User: The target is a ChrR-like cupin domain-containing protein from Roseobacteraceae, possibly just one domain of it. Where does this 64-residue minibinder sit on it?

Target: MTILKTSCRSFLPMLIAVGLLAQPVSADSHVGNAAVALADAVFQPFGDTPIEIAVLNGNPQTGPSAVLLKFPPNFPGAMHTHTHGYHAVVISGGSKHWIAGQSEEDVPLQRPGDYWYQIGGEAHQDSFPTDVPTIIYVQFEGPLDVEPAE

Starting binder: DEDVELSVYFYKVKGKDKMFVVEKKGKNVSQYLFDLENGEPSDEEIEKMVEEAEPEYFKALELI

Predicted structure:
Amino acid sequence: MTILKTSCRSFLPMLIAVGLLAQPVSADSHVGNAAVALADAVFQPFGDTPIEIAVLNGNPQTGPSAVLLKFPPNFPGAMHTHTHGYHAVVISGGSKHWIAGQSEEDVPLQRPGDYWYQIGGEAHQDSFPTDVPTIIYVQFEGPLDVEPAE
Amino acid sequence: DEDVELSVYFYKVKGKDKMFVVEKKGKNVSQYLFDLENGEPSDEEIEKMVEEAEPEYFKALELI
Repeated sequence: MTILKTSCRSFLPMLIAVGLLAQPVSADSHVGNAAVALADAVFQPFGDTPIEIAVLNGNPQTGPSAVLLKFPPNFPGAMHTHTHGYHAVVISGGSKHWIAGQSEEDVPLQRPGDYWYQIGGEAHQDSFPTDVPTIIYVQFEGPLDVEPAE
Repeated sequence: DEDVELSVYFYKVKGKDKMFVVEKKGKNVSQYLFDLENGEPSDEEIEKMVEEAEPEYFKALELI
């Protein structure tokens, strides 16, 4: 048994916690004009998980949205489906993405600037095999849902 | 599929210490969430905690 440990301290530099949070969060599913510098993006824990999310536009619970997702180092995902598709671009770190019938070894490591699209209804899986956190820009085409798959 | 790999993550949510464990056994992925009261467990304690727990599927972790 191999144990890989990561301490995901909230090392958002605590230096910016004071007075720099100008955070209008859209309360509904509307997508509108927005501009967010990456350094100013506000990552929050996604529920009780080690994944963090910064919503840039829209609301992923209710409609189309654009977000940044931050994954811990070496985070493995599970096979699953979404009803709606998404566009993704690696911002920093690295990721692997594969569909049912492939394996992690079959696909290349995606690097910052690399793009992929995942259609809705197709089983797929992701991993983030880097020693640093990975940030992905994602544009969801509709409300986010998840079902386990094989 | 003989190899078991634990990916262990220590973090805080709302000031509470958490440990999230992803167990990879071949292609099978199992997920566990623990609240910690007494600091980070040793490797042996983590293995025991995972063996005694029931796995959960955290839909929110599969955002993409």

Reply: The binder's first strand pairs with the target's N-terminal strand, its sheet rests against neighbouring loops, and its tail reaches into a largely hydrophobic pocket. All structures and binding effects here are model predictions, so experiments might show something different. Each candidate is compared with the parent sequence, the best design so far.

User: What happens with Ile46Glu and Ile64Asp together?

Reply: This candidate is a far poorer predicted binder, and both edits are dropped. Binder Ile46, in the helix, only grazes target Lys5, whereas Ile64 nestles among pocket residues including Phe71, Val138 and Phe140. Burying a charge there is probably costly, but the candidate cannot be placed reliably, and neither edit is tested alone.

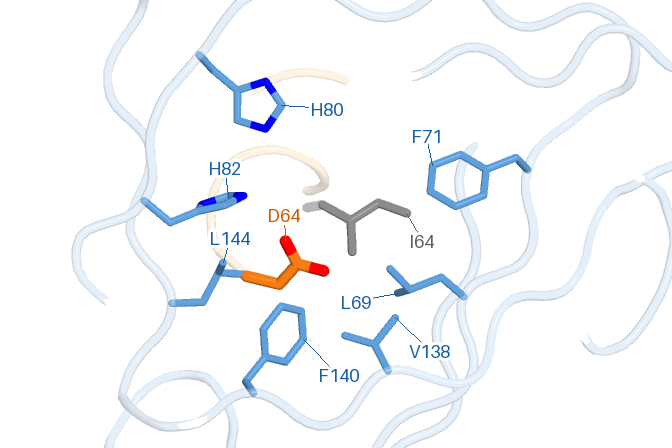
Ile64Asp laid onto the parent's pose near target Phe71, Val138 and Phe140, with the old side chain gray, the new one orange and target residues blue. In every panel, a dashed line is a polar contact in that particular model; a bond that most other predictions lack is treated as absent in the text.

User: What about Leu33His, in the third strand?

Reply: Predicted binding is about the same, so leucine stays. Histidine leans on target Asp48, which leucine only brushes, but the pose shifts and binder Val13 loses that same partner.

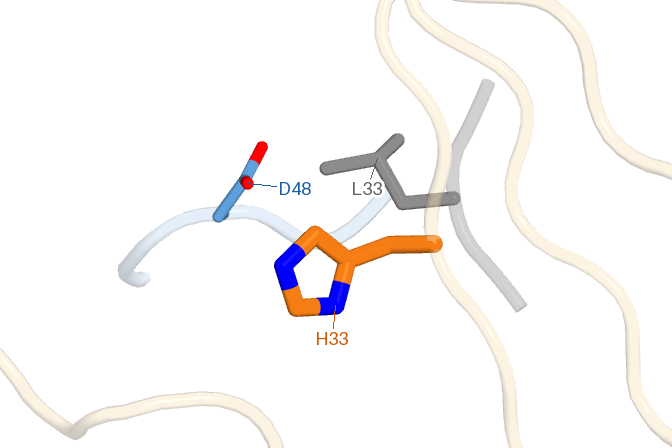
Leu33His beside target Asp48.

User: And Val29Trp, in the same strand?

Reply: It makes neither a better nor a poorer predicted binder and is not kept. The large ring trades valine's contact with target Ala78 for Pro76 and Gln125. As the binder shifts, its Tyr9 loses some hydrogen bonds, so gains and losses may cancel.

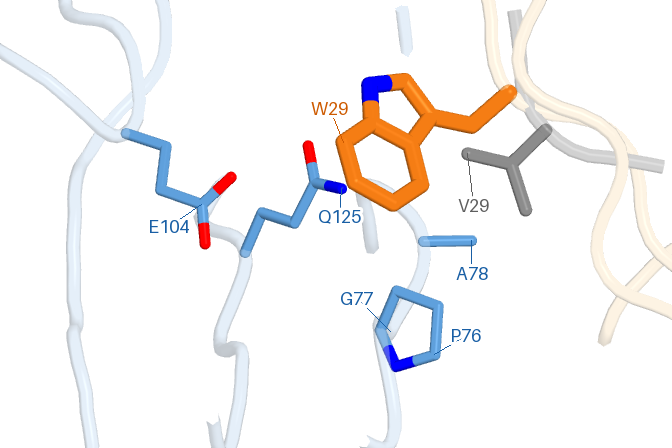
Val29Trp with target Pro76, Ala78 and Gln125.

User: How does Tyr9Val fare, in the first strand?

Reply: The result is a poorer predicted binder, so the parent sequence stands. Tyrosine lies against target Thr6, Cys8, Pro72 and Phe75 and hydrogen-bonds to the backbone from Pro73 to Phe75. No reliable pose emerges with valine, which is plausibly too short to fill this space.

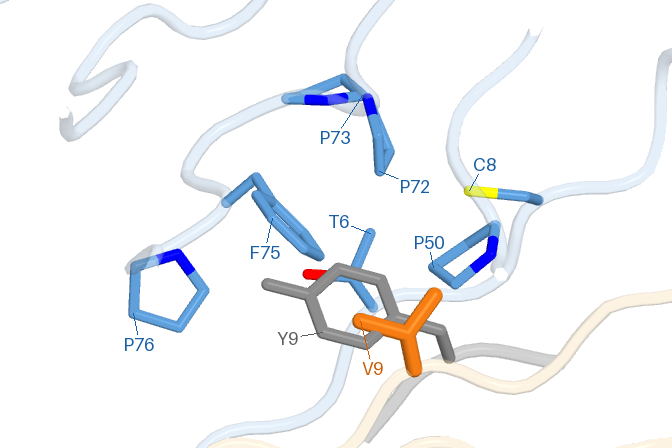
Tyr9Val among target Thr6, Cys8, Pro72 and Phe75.

User: What do Val4Thr and Tyr9Phe do?

Reply: They give a better predicted binder, which becomes the parent sequence. In the first strand, threonine keeps valine's contact with target Met1 and its backbone bond to Thr2. Phenylalanine gives up tyrosine's hydrogen bonds but retains its packing and adds target Pro50 and Pro76. A plain aromatic ring seems to suit this proline-rich patch, although the gain belongs to the pair.

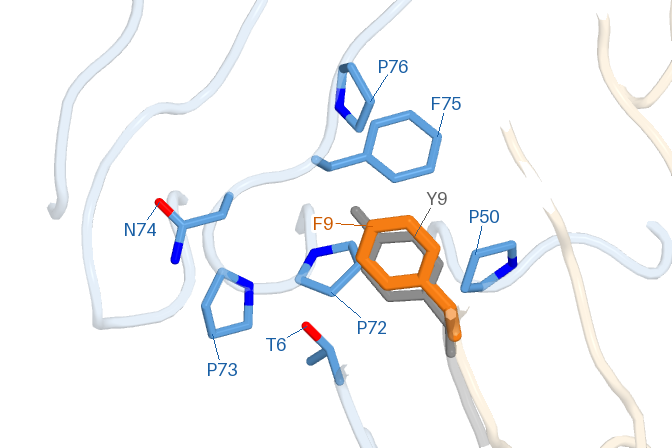
Tyr9Phe among target Pro50, Pro72, Phe75 and Pro76.

User: Does Glu2Asp change anything?

Reply: Predicted binding holds level, and glutamate stays. It has no lasting partner at the binder's N-terminus, and the shorter aspartate merely skims target Met1.

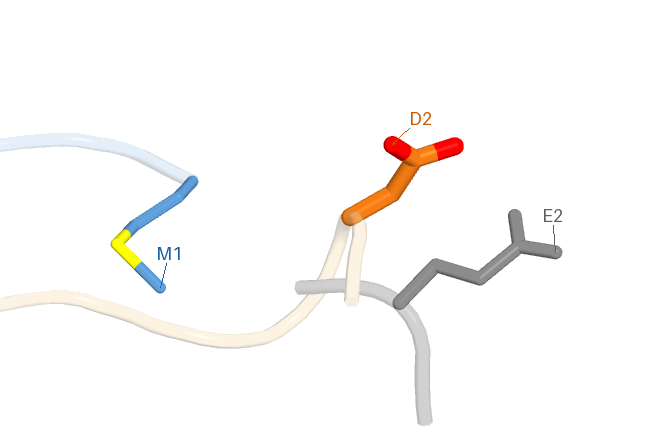
Glu2Asp near target Met1.

User: What about Ile64Tyr?

Reply: This is a comparable predicted binder and is set aside. The current parent's tail is modelled outside the pocket, with Ile64 just grazing target Gln61, so its placement looks uncertain. Tyrosine rests against target Phe46, Ile53, Pro60 and Gln61, while binder Leu63 loses its backbone bond to Gln61.

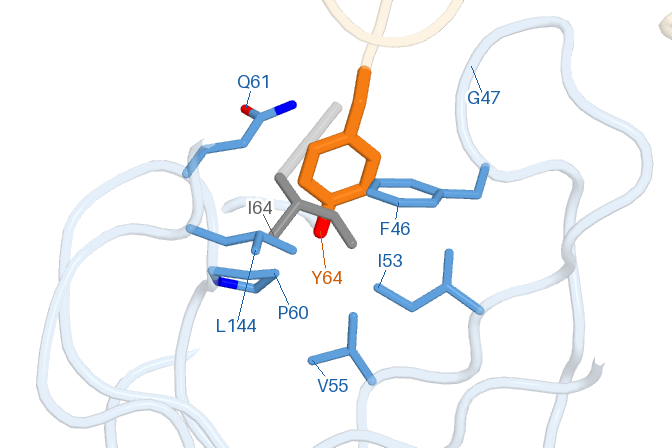
Ile64Tyr near target Phe46, Ile53, Pro60 and Gln61, with the old binder laid onto the new pose.

User: And the charge reversal Glu5Lys?

Reply: Little changes in predicted binding, so the parent sequence stands. This first-strand glutamate lies against target Leu4, while lysine only brushes Thr2. Neither forms a salt bridge with the target, which may explain the indifference to charge.

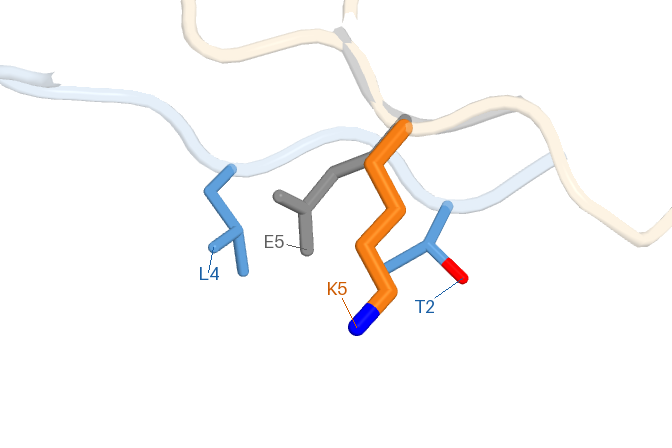
Glu5Lys beside target Thr2 and Leu4.

User: How about Tyr57Phe with Ala60Met, both in the tail?

Reply: The pair leaves predicted binding much the same and is not adopted. Phenylalanine keeps target Ala78 and Pro148 and adds Val146. Methionine meets target Phe46 and Thr49, but alanine's backbone bond to Gly47 disappears, as does binder Leu61's contact with Phe46. It looks like an even trade.

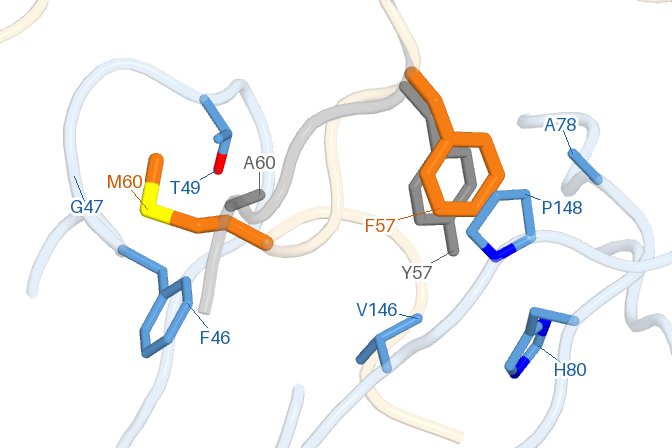
Tyr57Phe and Ala60Met with target Phe46, Thr49, Ala78, Val146 and Pro148.

User: What comes of Tyr11Val with Lys59Val?

Reply: A far poorer predicted binder results, and both are discarded. Binder Tyr11, in the first strand, spans target Cys8, Asp48, Thr49 and Pro50 and hydrogen-bonds to the Asp48 backbone; valine reaches only Pro50. In the tail, Val59 touches target Pro148, where lysine has no stable partner. The lost tyrosine contacts are the likelier cause, though the edits are not separated.

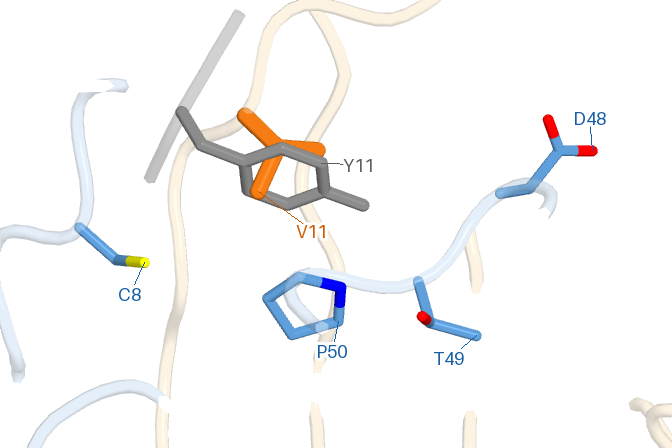
Tyr11Val with target Cys8, Asp48, Thr49 and Pro50.

User: And Leu33Phe with Ala60Val?

Reply: This candidate is a poorer predicted binder, so neither edit stays. Binder position 33 moves from target Asp48 to Thr49, and position 60 loses its backbone bond to Gly47 without finding another partner. Binder Phe9 also parts from target Pro50. Branched valine may restrict the tail, but either edit could be responsible.

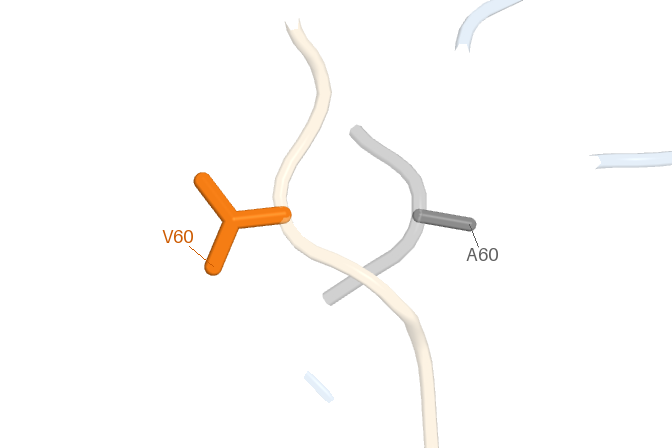
Ala60Val, with the old binder laid onto the new pose and no target residue close enough to draw.

User: What does Phe9Asp do?

Reply: It yields a poorer predicted binder, and phenylalanine stays. Aspartate holds none of the ring's contacts, including target Pro50, Pro72 and Phe75. The pose shifts, and binder Thr4 loses its backbone pairing with target Thr2. Together with the valine result, this suggests the patch needs a large hydrophobic side chain.

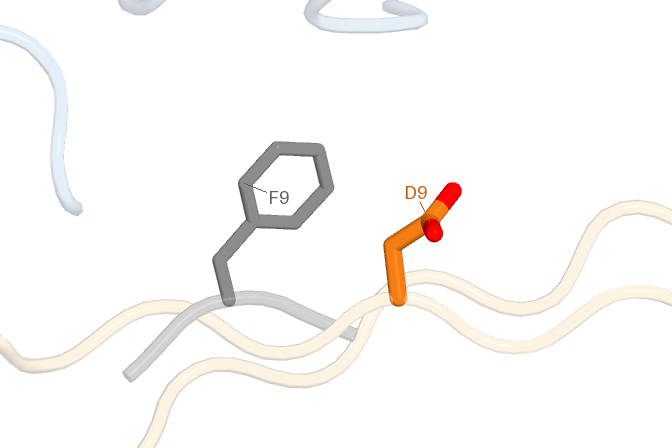
Phe9Asp, with the old binder laid onto the new pose and no target residue within drawing range.

User: How does Ile64Val compare?

Reply: As a predicted binder it roughly matches the parent sequence, which is retained. Isoleucine's faint touch on target Gln61 gives way to faint touches on Leu69, His80, His82 and Val146. Neither side chain is well seated in these poses, so trimming it probably costs little.

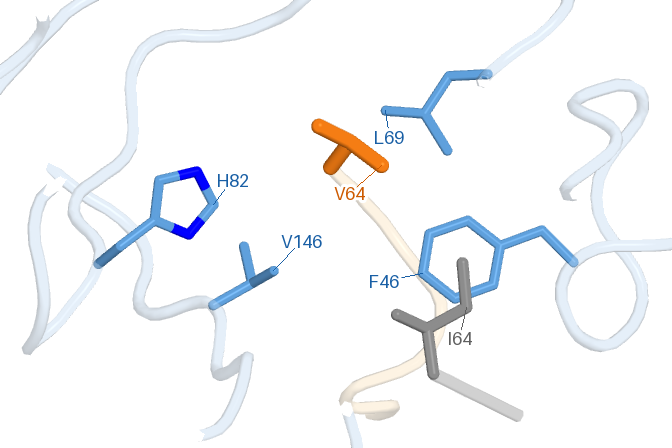
Ile64Val near target Leu69, His82 and Val146, with the old binder laid onto the new pose.

User: What about Phe10Lys, in the first strand?

Reply: Lysine makes a poorer predicted binder and is rejected. Phenylalanine lies along target Lys5 while its backbone pairs with Thr6 and Cys8. All of that goes as the pose shifts, along with the pairing at binder Thr4. Repulsion from target Lys5 may help pull the strands apart.

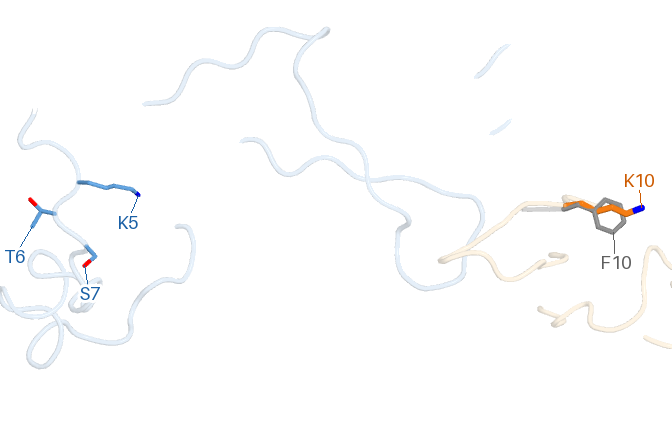
Phe10Lys beside target Lys5, Thr6 and Ser7.

User: And Tyr11Glu?

Reply: That is a poorer predicted binder, so tyrosine remains. Glutamate still touches target Thr49 and Pro50 but loses Cys8 and Asp48, including the hydrogen bond. A negative charge is probably unwelcome beside that aspartate.

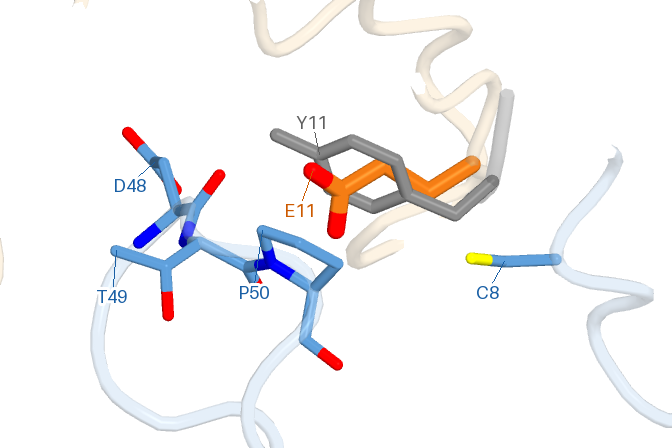
Tyr11Glu with target Cys8, Asp48, Thr49 and Pro50.

User: What happens with Asp43Asn and Leu61Met?

Reply: Predicted binding is essentially unchanged, and neither is kept. In the helix, asparagine stays against target Ile3 and replaces the salt bridge to Lys5 with a hydrogen bond, suggesting the charge is dispensable. In the tail, methionine exchanges target Phe46 and Val146 for Thr49.

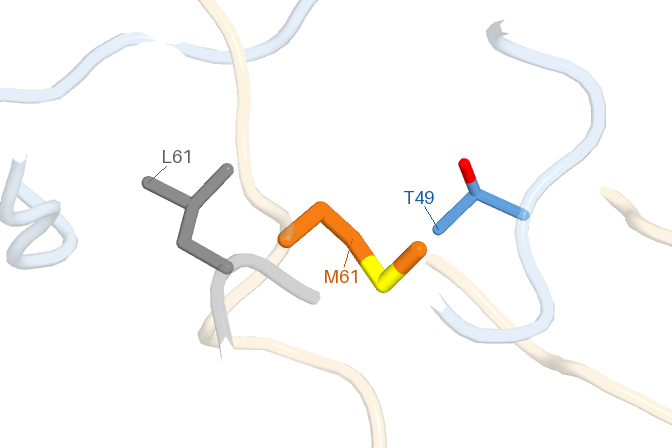
Leu61Met near target Thr49, with the old binder laid onto the new pose.

User: How do Tyr11Ile and Leu33Phe fare together?

Reply: They produce a similar predicted binder, leaving the parent sequence in place. Isoleucine lacks tyrosine's hydrogen bond but keeps target Cys8, Asp48, Thr49 and Pro50, while phenylalanine, like leucine, touches Asp48. Covering this patch may matter more than the hydrogen bond, though the pose shifts and binder Ile64 gains target Phe71 and His80, which could mask a cost.

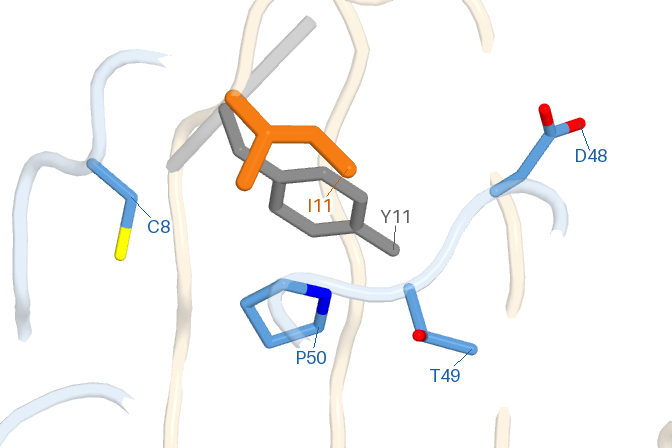
Tyr11Ile with target Cys8, Asp48, Thr49 and Pro50.

User: What about Glu62Tyr, in the tail?

Reply: This candidate is a far better predicted binder and becomes the parent sequence. Glutamate hardly reaches target Gln61, whereas tyrosine settles against Ala78, His80, Val146 and Pro148, its backbone hydrogen-bonding to His80. The pose shifts, with binder Lys59 gaining target Phe46 and Val146 and binder Tyr57 releasing Pro148. The ring probably suits this largely nonpolar surface better than a carboxylate and may anchor the tail, since binder Ile64 is again modelled in the pocket.

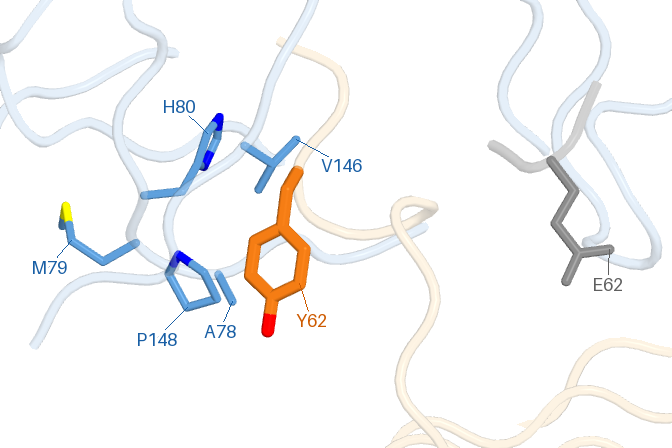
Glu62Tyr among target Ala78, His80, Val146 and Pro148, with the old binder laid onto the new pose.

User: Which design is best overall?

Reply: The one carrying Val4Thr, Tyr9Phe and Glu62Tyr. It is a far better predicted binder than the start, with a confidently modelled interface.

Final binder: DEDTELSVFFYKVKGKDKMFVVEKKGKNVSQYLFDLENGEPSDEEIEKMVEEAEPEYFKALYLI

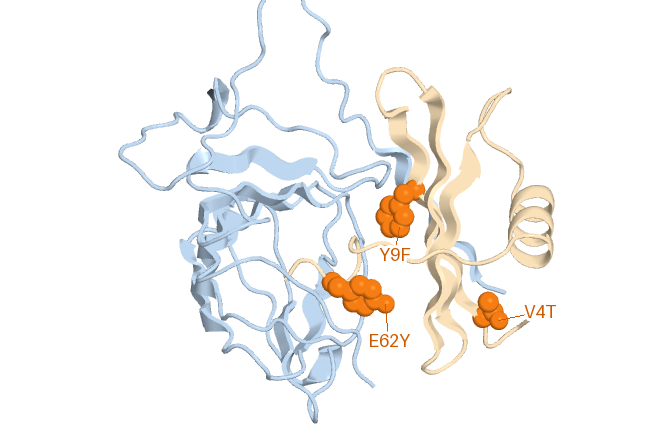
The whole final complex, with the target pale blue, the binder pale orange and the side chains from Val4Thr, Tyr9Phe and Glu62Tyr as orange spheres.

User: What does this target want from a binder?

Reply: The predictions favor a first strand that pairs with the target backbone from Thr2 to Cys8 and carries large hydrophobic side chains. That means phenylalanine at binder position 9 against target Phe75 and nearby prolines, phenylalanine at 10 along target Lys5, and tyrosine, or perhaps isoleucine, at 11 across target Asp48 to Pro50. In the tail, they favor tyrosine at 62 beside target His80 and Val146, the only edit to improve predicted binding alone. Binder Ile64 fills the pocket in the final model, although valine and tyrosine are tolerated when the tail lies outside it.

They disfavor valine or aspartate at binder position 9, lysine at 10 and glutamate at 11. Valine at 11 or 60 and aspartate at 64 are also suspect, but appear only in paired edits. The edits at binder positions 2, 5 and 29 make little predicted difference, so the main concerns are keeping the strand's hydrophobic contacts and giving the tail an aromatic anchor.